# Fitting a nanobody to a thioredoxin family protein

The target is a thioredoxin family protein from Bacillaceae. Its binding site is a mostly helical surface with an adjoining loop, and the binder is a 120-residue nanobody. All structures and binding effects here are computed, not measured.

Target sequence: MIEIETSSFENDLREQGVALTFVYTTMCGTCQVARKMLHSIEALYDSSLFQQLNAAFYAEAMDAYKIESVPCLLITRQGHVVEKVYAFHSVPFLYEKLTPYINQKAENLR

Starting binder: QLQLVETGGGLVKPGGSLRLSCVVSGFTFRPLWDAWVRQAPGKELEWVSDIDYSSGDTYYADSVKGRFTISTDNAKNTLYLQMSSLKPEDTAVYYCARFELEESTIVAYWGQGTQVTVSS

Folding the sequences together gives this model.
């Protein structure tokens, strides 16, 4: 996953179509498990699907996007929040939930 | 194409047990995951359990943890859900699903469902 620069995060999201941003902190034990699940999904594709943001370096992101806790997968379209995922039950569960966004992102790469 | 057929549903009293079977037929190339999902009357789909073919890892919803066991028999291409200590809230249609990796895409195949009714 590519780490997103905190100073340009909001502009980067506005310039992206579908963006799947993993919001985490380094002091979050459950975030490591969640990241591993996202890596497992990403490994099934030839391209990057996810990017990550360390909220410890950009605490304003939590308030700006109304993120209640970490880990969170923040889903945006052109910078607008579509969904926030806090439940990381299993890889297949997460994949099925993310299928519409993954398919839309793949279509936009054409 | 894969076909998935669930069997083993029925009427059972609270505290009873059932074993659901999902027989997978057709050509399989690279299975990734198998899952059980249920829908109770008037409710949304609930993810019950899954198994990862690569790691052997299993998942159970909190509502069924310790009472249900997912397993596979690769020789019979069959997925199982052993249900014990059944409760009225387990009443639902149970679906099996298989996720296959096919030509760089994941394809999901679903069964038609089997009814489980837990009642006195």
């Amino acid at each position: 996953m590519i780490e997103i620069e905190t100073s340009s995060f909001e502009n980067d999201l506005r310039e992206q179509g579908v963006a799947l941003t993993f919001v985490y902190t380094t002091m979050c034990g459950t975030c490591q498990v969640a990241r591993k699940m996202l890596h497992s999904i990403e490994a099934l594709y030839d391209s990057s699907l996810f990017q990550q943001l360390n909220a410890a370096f950009y605490a304003e992101a939590m308030d700006a996007y109304k993120i209640e806790s970490v880990p969170c997968l923040l889903i945006t379209r052109q910078g607008h929040v579509v969904e926030k995922v806090y439940a990381f039950h299993s890889v297949p569960f997460l994949y099925e939930k993310l299928t519409p966004y993954i398919n839309q992102k793949a279509e936009n790469l054409r | 194409q894969l076909q998935l057929v669930e069997t083993g549903g029925g009427l059972v009293k609270p505290g009873g047990s059932l074993r659901l079977s999902c027989v997978v037929s057709g050509f399989t190339f690279r299975p990734l995951w198998d899952a059980w999902v249920r829908q109770a009357p008037g409710k949304e789909l609930e993810w019950v359990s899954d198994i990862d073919y690569s790691s052997g890892d299993t998942y159970y919803a909190d509502s069924v943890k310790g009472r249900f066991t997912i397993s596979t028999d690769n020789a019979k291409n069959t997925l199982y859900l052993q249900m014990s200590s059944l409760k009225p809230e387990d009443t639902a249609v149970y679906y099996c699903a298989r996720f296959e990796l096919e030509e760089s895409t994941i394809v999901a195949y679903w069964g038609q469902g089997t009814q489980v009714t837990v009642s006195s």

Numbering is sequential along each chain and follows no antibody scheme. In the starting model, Trp33 in the binder's first binding loop, CDR1, lies against target Leu44, Val91, Pro92 and Tyr95. Framework Trp47 covers target Pro92, Phe93 and Glu96, while CDR2 reaches target Ser90 and CDR3 meets target Tyr95.

Each trial makes substitutions in the best binder so far, called the reference, and is judged against it.

## CDR2 and the Ser90 loop, CDR1 and the Leu44 patch

Trial 1. Is binding better or worse with tyrosine in place of Asp50, threonine in place of Tyr59 and leucine in place of Phe99?

Prediction: Much worse. In the reference, Asp50 hydrogen-bonds to target Ser90, Tyr59 rests on target His89 and Ser90, and Phe99 meets target Tyr95. The variant cannot be placed reliably, so its contacts are unknown.

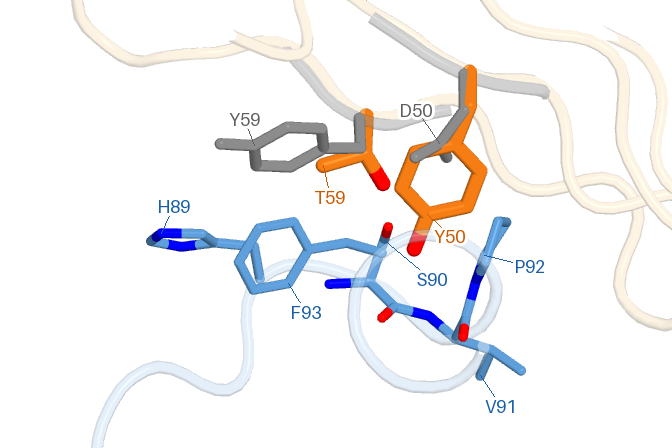
Tyrosine at 50 and threonine at 59 are overlaid on the reference pose near target His89, Ser90 and Pro92, with old side chains gray, new ones orange and target residues blue. Each close-up shows one of several predicted models, with close polar atoms joined by dashes; a bond that most other predictions lack is treated as absent in the text.

Trial 2. Could valine in place of both Trp33 and Ile106 give a tighter hold?

Prediction: No, a far looser one, with no dependable pose. Both original residues touch target Leu44 and Tyr95, and the smaller valines probably leave that hydrophobic patch poorly covered.

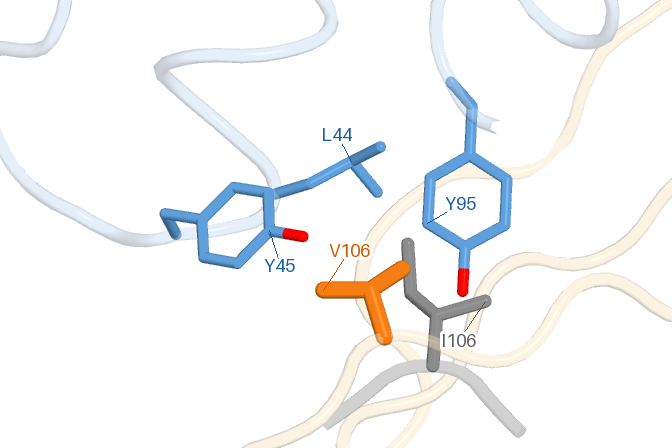
Valine replaces Ile106 near target Leu44, Tyr45 and Tyr95.

Trial 3. Would you keep a variant with glutamate in place of Asp50 and tyrosine in place of Phe99?

Prediction: Drop it; binding suffers badly and the pose is uncertain. Glutamate keeps the charge but may be too long for the hydrogen bond to target Ser90. Tyrosine adds a hydroxyl to the ring that meets target Tyr95, and either change could be responsible.

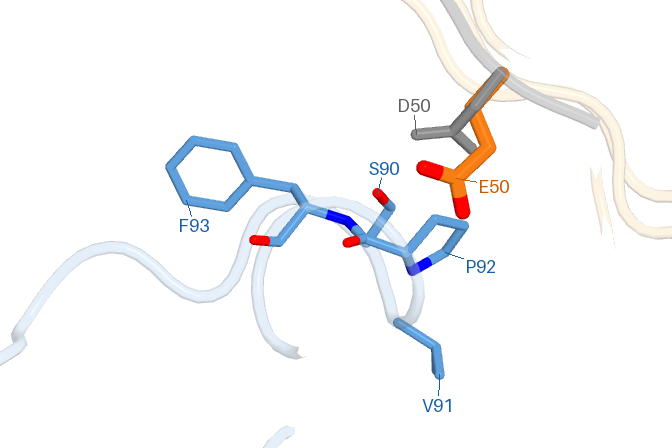
Glutamate in place of Asp50 is overlaid on the reference pose near target Ser90 and Pro92.

## CDR3 and the surface around target Tyr95

Trial 4. Would tyrosine in place of Trp33, lysine in place of Ser104 and alanine in place of Ile106 hurt the grip?

Prediction: Yes, severely, and no clear pose emerges. Ser104 has no steady contact, so the likelier cause is lost bulk at 33 and 106, over target Leu44 and Tyr95.

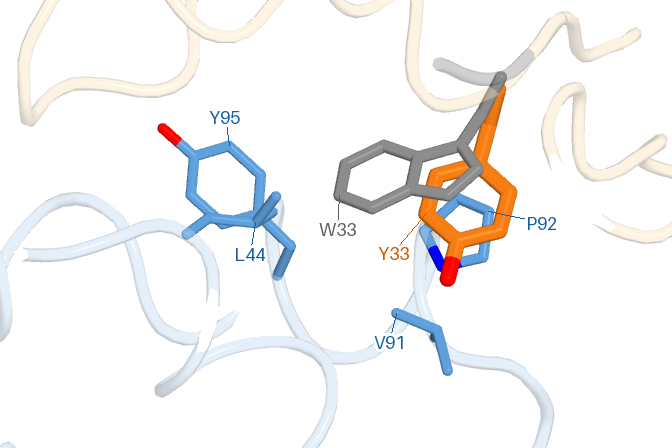
Tyrosine in place of Trp33 is overlaid on the reference pose beside target Leu44, Val91, Pro92 and Tyr95.

Trial 5. What happens to engagement with histidine in place of both Tyr59 and Phe99, and methionine in place of Ile106?

Prediction: Probably much weaker engagement. The variant's placement is unresolved, but smaller, more polar histidines may be poor stand-ins for the rings against target His89 and Tyr95. Methionine also trades a branched side chain for a flexible one beside target Leu44.

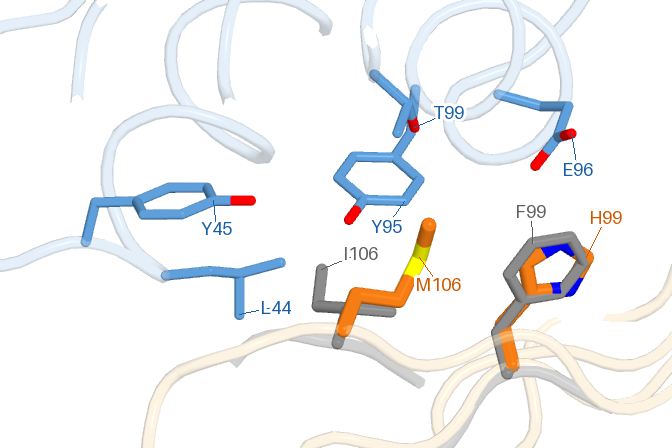
Methionine at 106 and histidine at 99 are overlaid on the reference pose near target Leu44, Tyr95 and Glu96.

Trial 6. Is binding worse or better with methionine in place of Trp33 and leucine in place of Phe99?

Prediction: Far worse, without a trustworthy pose. Both original rings touch target Tyr95. Their replacements are still hydrophobic, which suggests that size and shape matter too.

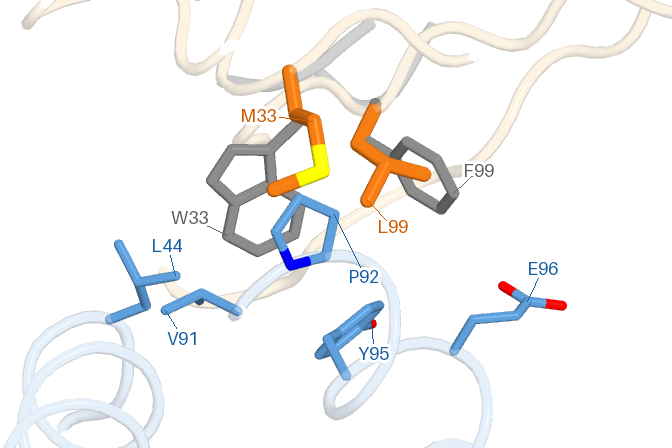
Methionine at 33 and leucine at 99 are overlaid on the reference pose near target Leu44, Pro92 and Tyr95.

## Across target His89, Pro92 and Glu96

Trial 7. Does the binder fare better or worse with leucine in place of Asp50, histidine in place of Tyr59 and tryptophan in place of Ile106?

Prediction: Much worse, and its position is unclear. Leucine's side chain cannot hydrogen-bond to target Ser90, histidine offers target His89 less surface, and tryptophan may crowd target Leu44 and Tyr95.

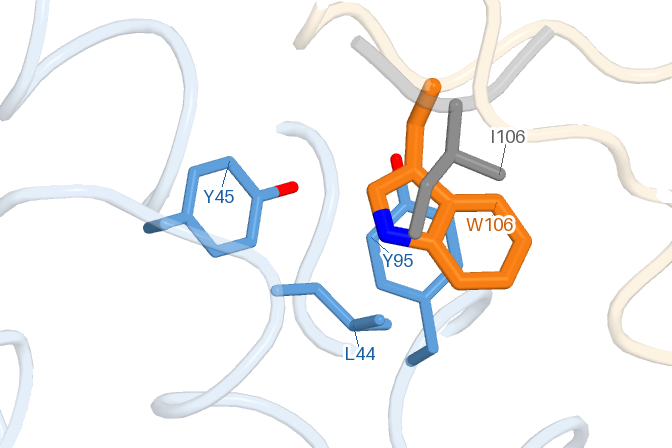
Tryptophan in place of Ile106 is overlaid on the reference pose beside target Leu44, Tyr45 and Tyr95.

Trial 8. Could proline in place of Trp33 and lysine in place of Tyr59 tighten the hold?

Prediction: No, it loosens greatly, leaving no convincing pose. The rings covering target Pro92 and His89 are both gone, and proline may also distort CDR1.

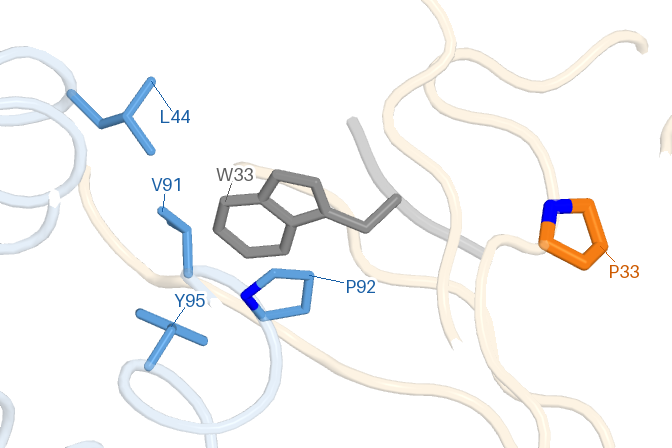
Proline in place of Trp33 is overlaid on the reference pose near target Leu44, Val91, Pro92 and Tyr95.

Trial 9. Would you keep tryptophan in place of Phe99, glycine in place of Ser104 and arginine in place of Ala108?

Prediction: Keep them; binding improves. Where Phe99 touches only target Tyr95, Trp99 also reaches Pro92 and Glu96, and hydrogen-bonds to the latter. Ala108 has no steady contact, whereas Arg108 forms a salt bridge with that same glutamate. Position 104 has no lasting partner before or after.

Tryptophan's ring NH and arginine's positive charge both suit a carboxylate. That plausibly explains the gain, though no substitution is tested alone. All three carry forward into the new reference.

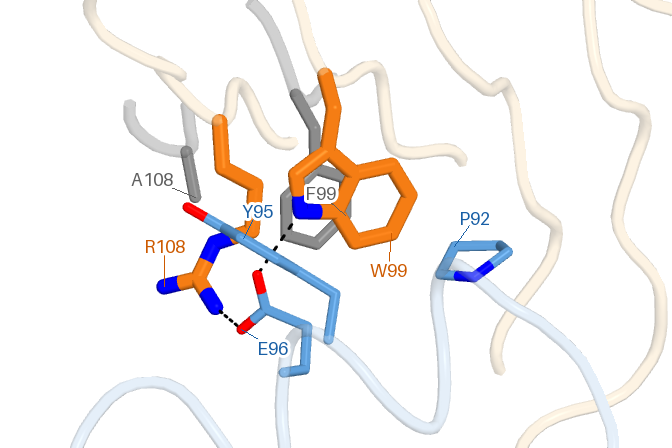
Tryptophan replaces Phe99 and arginine replaces Ala108 near target Pro92, Tyr95 and Glu96.

Trial 10. Would phenylalanine in place of Trp99, serine in place of Glu103 and alanine in place of Arg108 hurt the grip?

Prediction: Yes, it weakens sharply and the pose becomes unreliable. Glu103 has no steady contact, so losing the hydrogen bond and salt bridge to target Glu96 is the simplest explanation.

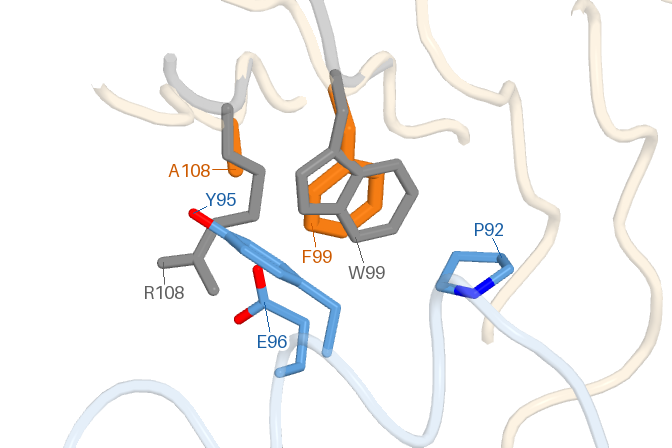
Phenylalanine at 99 and alanine at 108 are overlaid on the reference pose near target Pro92, Tyr95 and Glu96.

## In and around the binding loops

Trial 11. How does engagement respond to proline in place of Leu32 and leucine in place of Ile106?

Prediction: It probably becomes much weaker, with no well-defined pose. Leu32 only grazes target Leu44, but proline could disturb the neighboring binder residue, Trp33. Leucine's different branching at 106 may also fit target Leu44 and Tyr95 less well.

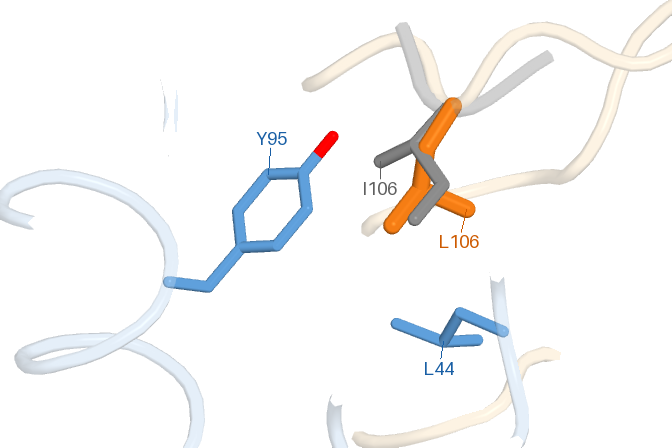
Leucine replaces Ile106 beside target Leu44 and Tyr95.

Trial 12. Is binding worse or better with leucine in place of Tyr53 and valine in place of Glu100?

Prediction: Better. Neither position holds a steady target contact before or after. Binder Asp50 gains packing against target Ser90, but the contacts do not really explain the improvement. Both substitutions join the reference.

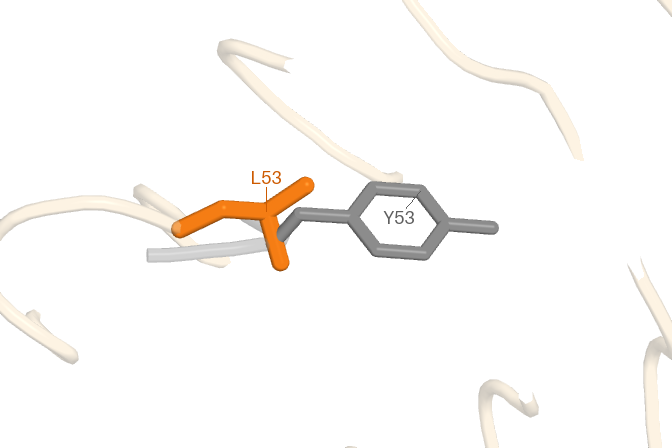
Leucine replaces Tyr53, with no target residue close enough to draw.

## CDR2 and the helix bearing target Lys36

Trial 13. Do glutamine in place of Asp50 and threonine in place of Asp57 leave binding better or worse?

Prediction: Far worse, with no reliable placement. In the current reference, Asp50 hydrogen-bonds to target Ser90 and the backbone of Val91, while Asp57 forms a salt bridge with target Lys36. Threonine cannot make that bridge, and the longer, neutral glutamine may disrupt the hydrogen bonds.

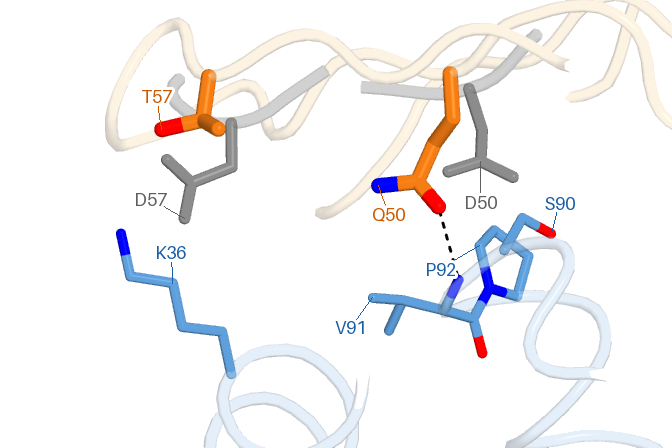
Glutamine replaces Asp50 and threonine replaces Asp57 near target Lys36, Ser90 and Val91.

Trial 14. Could methionine in place of Tyr59 and serine in place of Arg108 give a tighter hold?

Prediction: No, a much looser one. Tyr59 now rests on target Met37 and Val91, whereas Met59 meets His89 and Ser90 in a shifted pose. Ser108 only brushes target Glu96, and the lost salt bridge probably contributes.

The shift costs binder Val37 its contact with target Phe93. Binder Trp47 trades target His89 and Ser90 for Pro92 and Glu96, and binder Trp99 picks up target Tyr95, apparently without making up the loss.

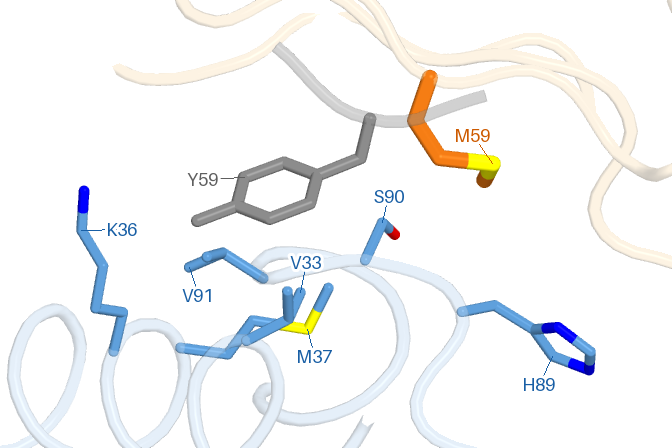
Methionine replaces Tyr59 near target Met37, His89, Ser90 and Val91.

## The three CDRs and their target partners

Trial 15. Would you keep tyrosine in place of Trp33 and alanine in place of Arg108?

Prediction: Drop them; binding suffers heavily and the pose is in doubt. A smaller ring probably covers less of the target's Leu44 patch, and alanine offers target Glu96 no charge.

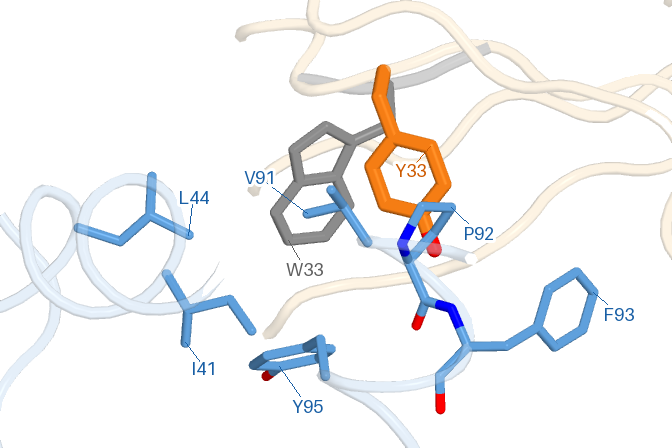
Tyrosine in place of Trp33 is overlaid on the reference pose near target Leu44, Val91, Pro92 and Tyr95.

Trial 16. Would aspartate in place of Trp99, glutamate in place of Leu101 and leucine in place of Ile106 hurt the grip?

Prediction: Yes, greatly, and no credible pose remains. In the reference, Trp99 touches target Pro92, Phe93 and Glu96, while Leu101 and Ile106 both reach target Leu109. The new acids probably suit this largely hydrophobic surface poorly, and target Glu96 may repel the aspartate.

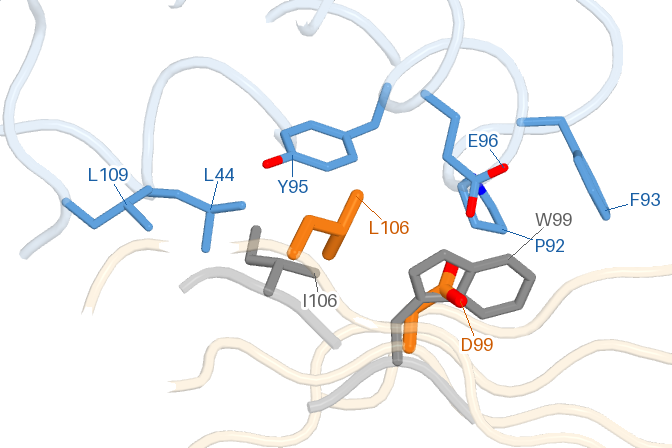
Leucine at 106 and aspartate at 99 are overlaid on the reference pose near target Tyr95, Glu96 and Leu109.

Trial 17. What follows for engagement from leucine in place of Arg30, asparagine in place of Asp50 and arginine in place of Tyr59?

Prediction: Probably weaker engagement, in a different pose. Arg30 only skims target Leu44, whereas Leu30 lies on target Met27. Asn50 and Arg59 both meet target Phe57 and hydrogen-bond to the target's Ala56 backbone and Tyr58, respectively. Their departure from target Ser90 and Val91 suggests that the original CDR2 residues help set the pose.

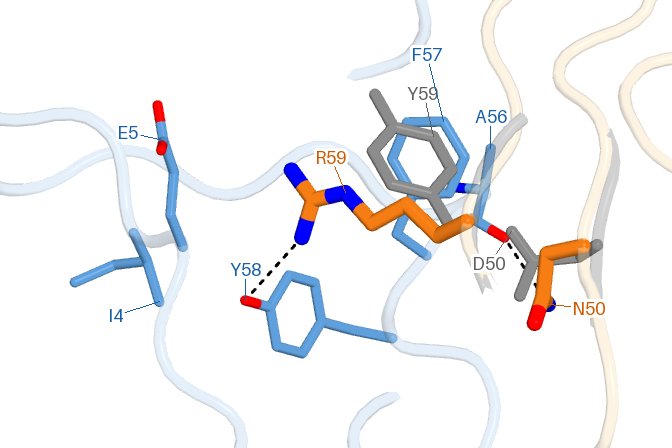
Arginine at 59 and asparagine at 50 appear near target Ala56, Phe57 and Tyr58, with the old binder overlaid on the new pose.

## The interface as a whole

The best design comes from trial 12 and carries Leu53, Trp99, Val100, Gly104 and Arg108. It is predicted to bind far better than the start, with moderate confidence in its modelled interface.

Final binder: QLQLVETGGGLVKPGGSLRLSCVVSGFTFRPLWDAWVRQAPGKELEWVSDIDLSSGDTYYADSVKGRFTISTDNAKNTLYLQMSSLKPEDTAVYYCARWVLEEGTIVRYWGQGTQVTVSS

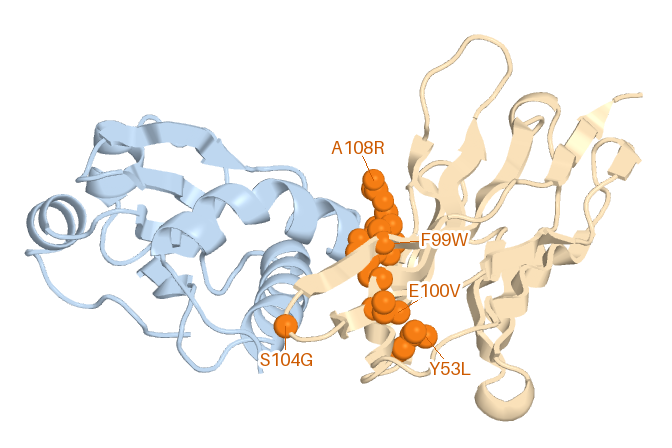
The final complex shows the target in pale blue, the binder in pale orange and side chains that differ from the start as orange spheres.

The predictions favor a broad hydrophobic center. Binder Trp33 covers target Leu44, Val91, Pro92 and Tyr95, while framework Val37, Trp47 and Trp110 meet target Phe93. The binder's aliphatic Leu32 adds packing on target Leu44, as Leu101 and Ile106 do on target Leu109, and its aromatic Tyr59 covers target Met37 and Val91.

Around that center, they favor matched polar partners: a short aspartate at 50 for target Ser90 and the Val91 backbone, an acid at 57 for target Lys36, and tryptophan at 99 with arginine at 108 for target Glu96.

They disfavor variants that shrink Trp33, replace Asp50, Tyr59 or Ile106 even with similar residues, put acids at 99 and 101, or remove the charge at 108. Because the substitutions always come in groups, each preference at a single position remains an inference.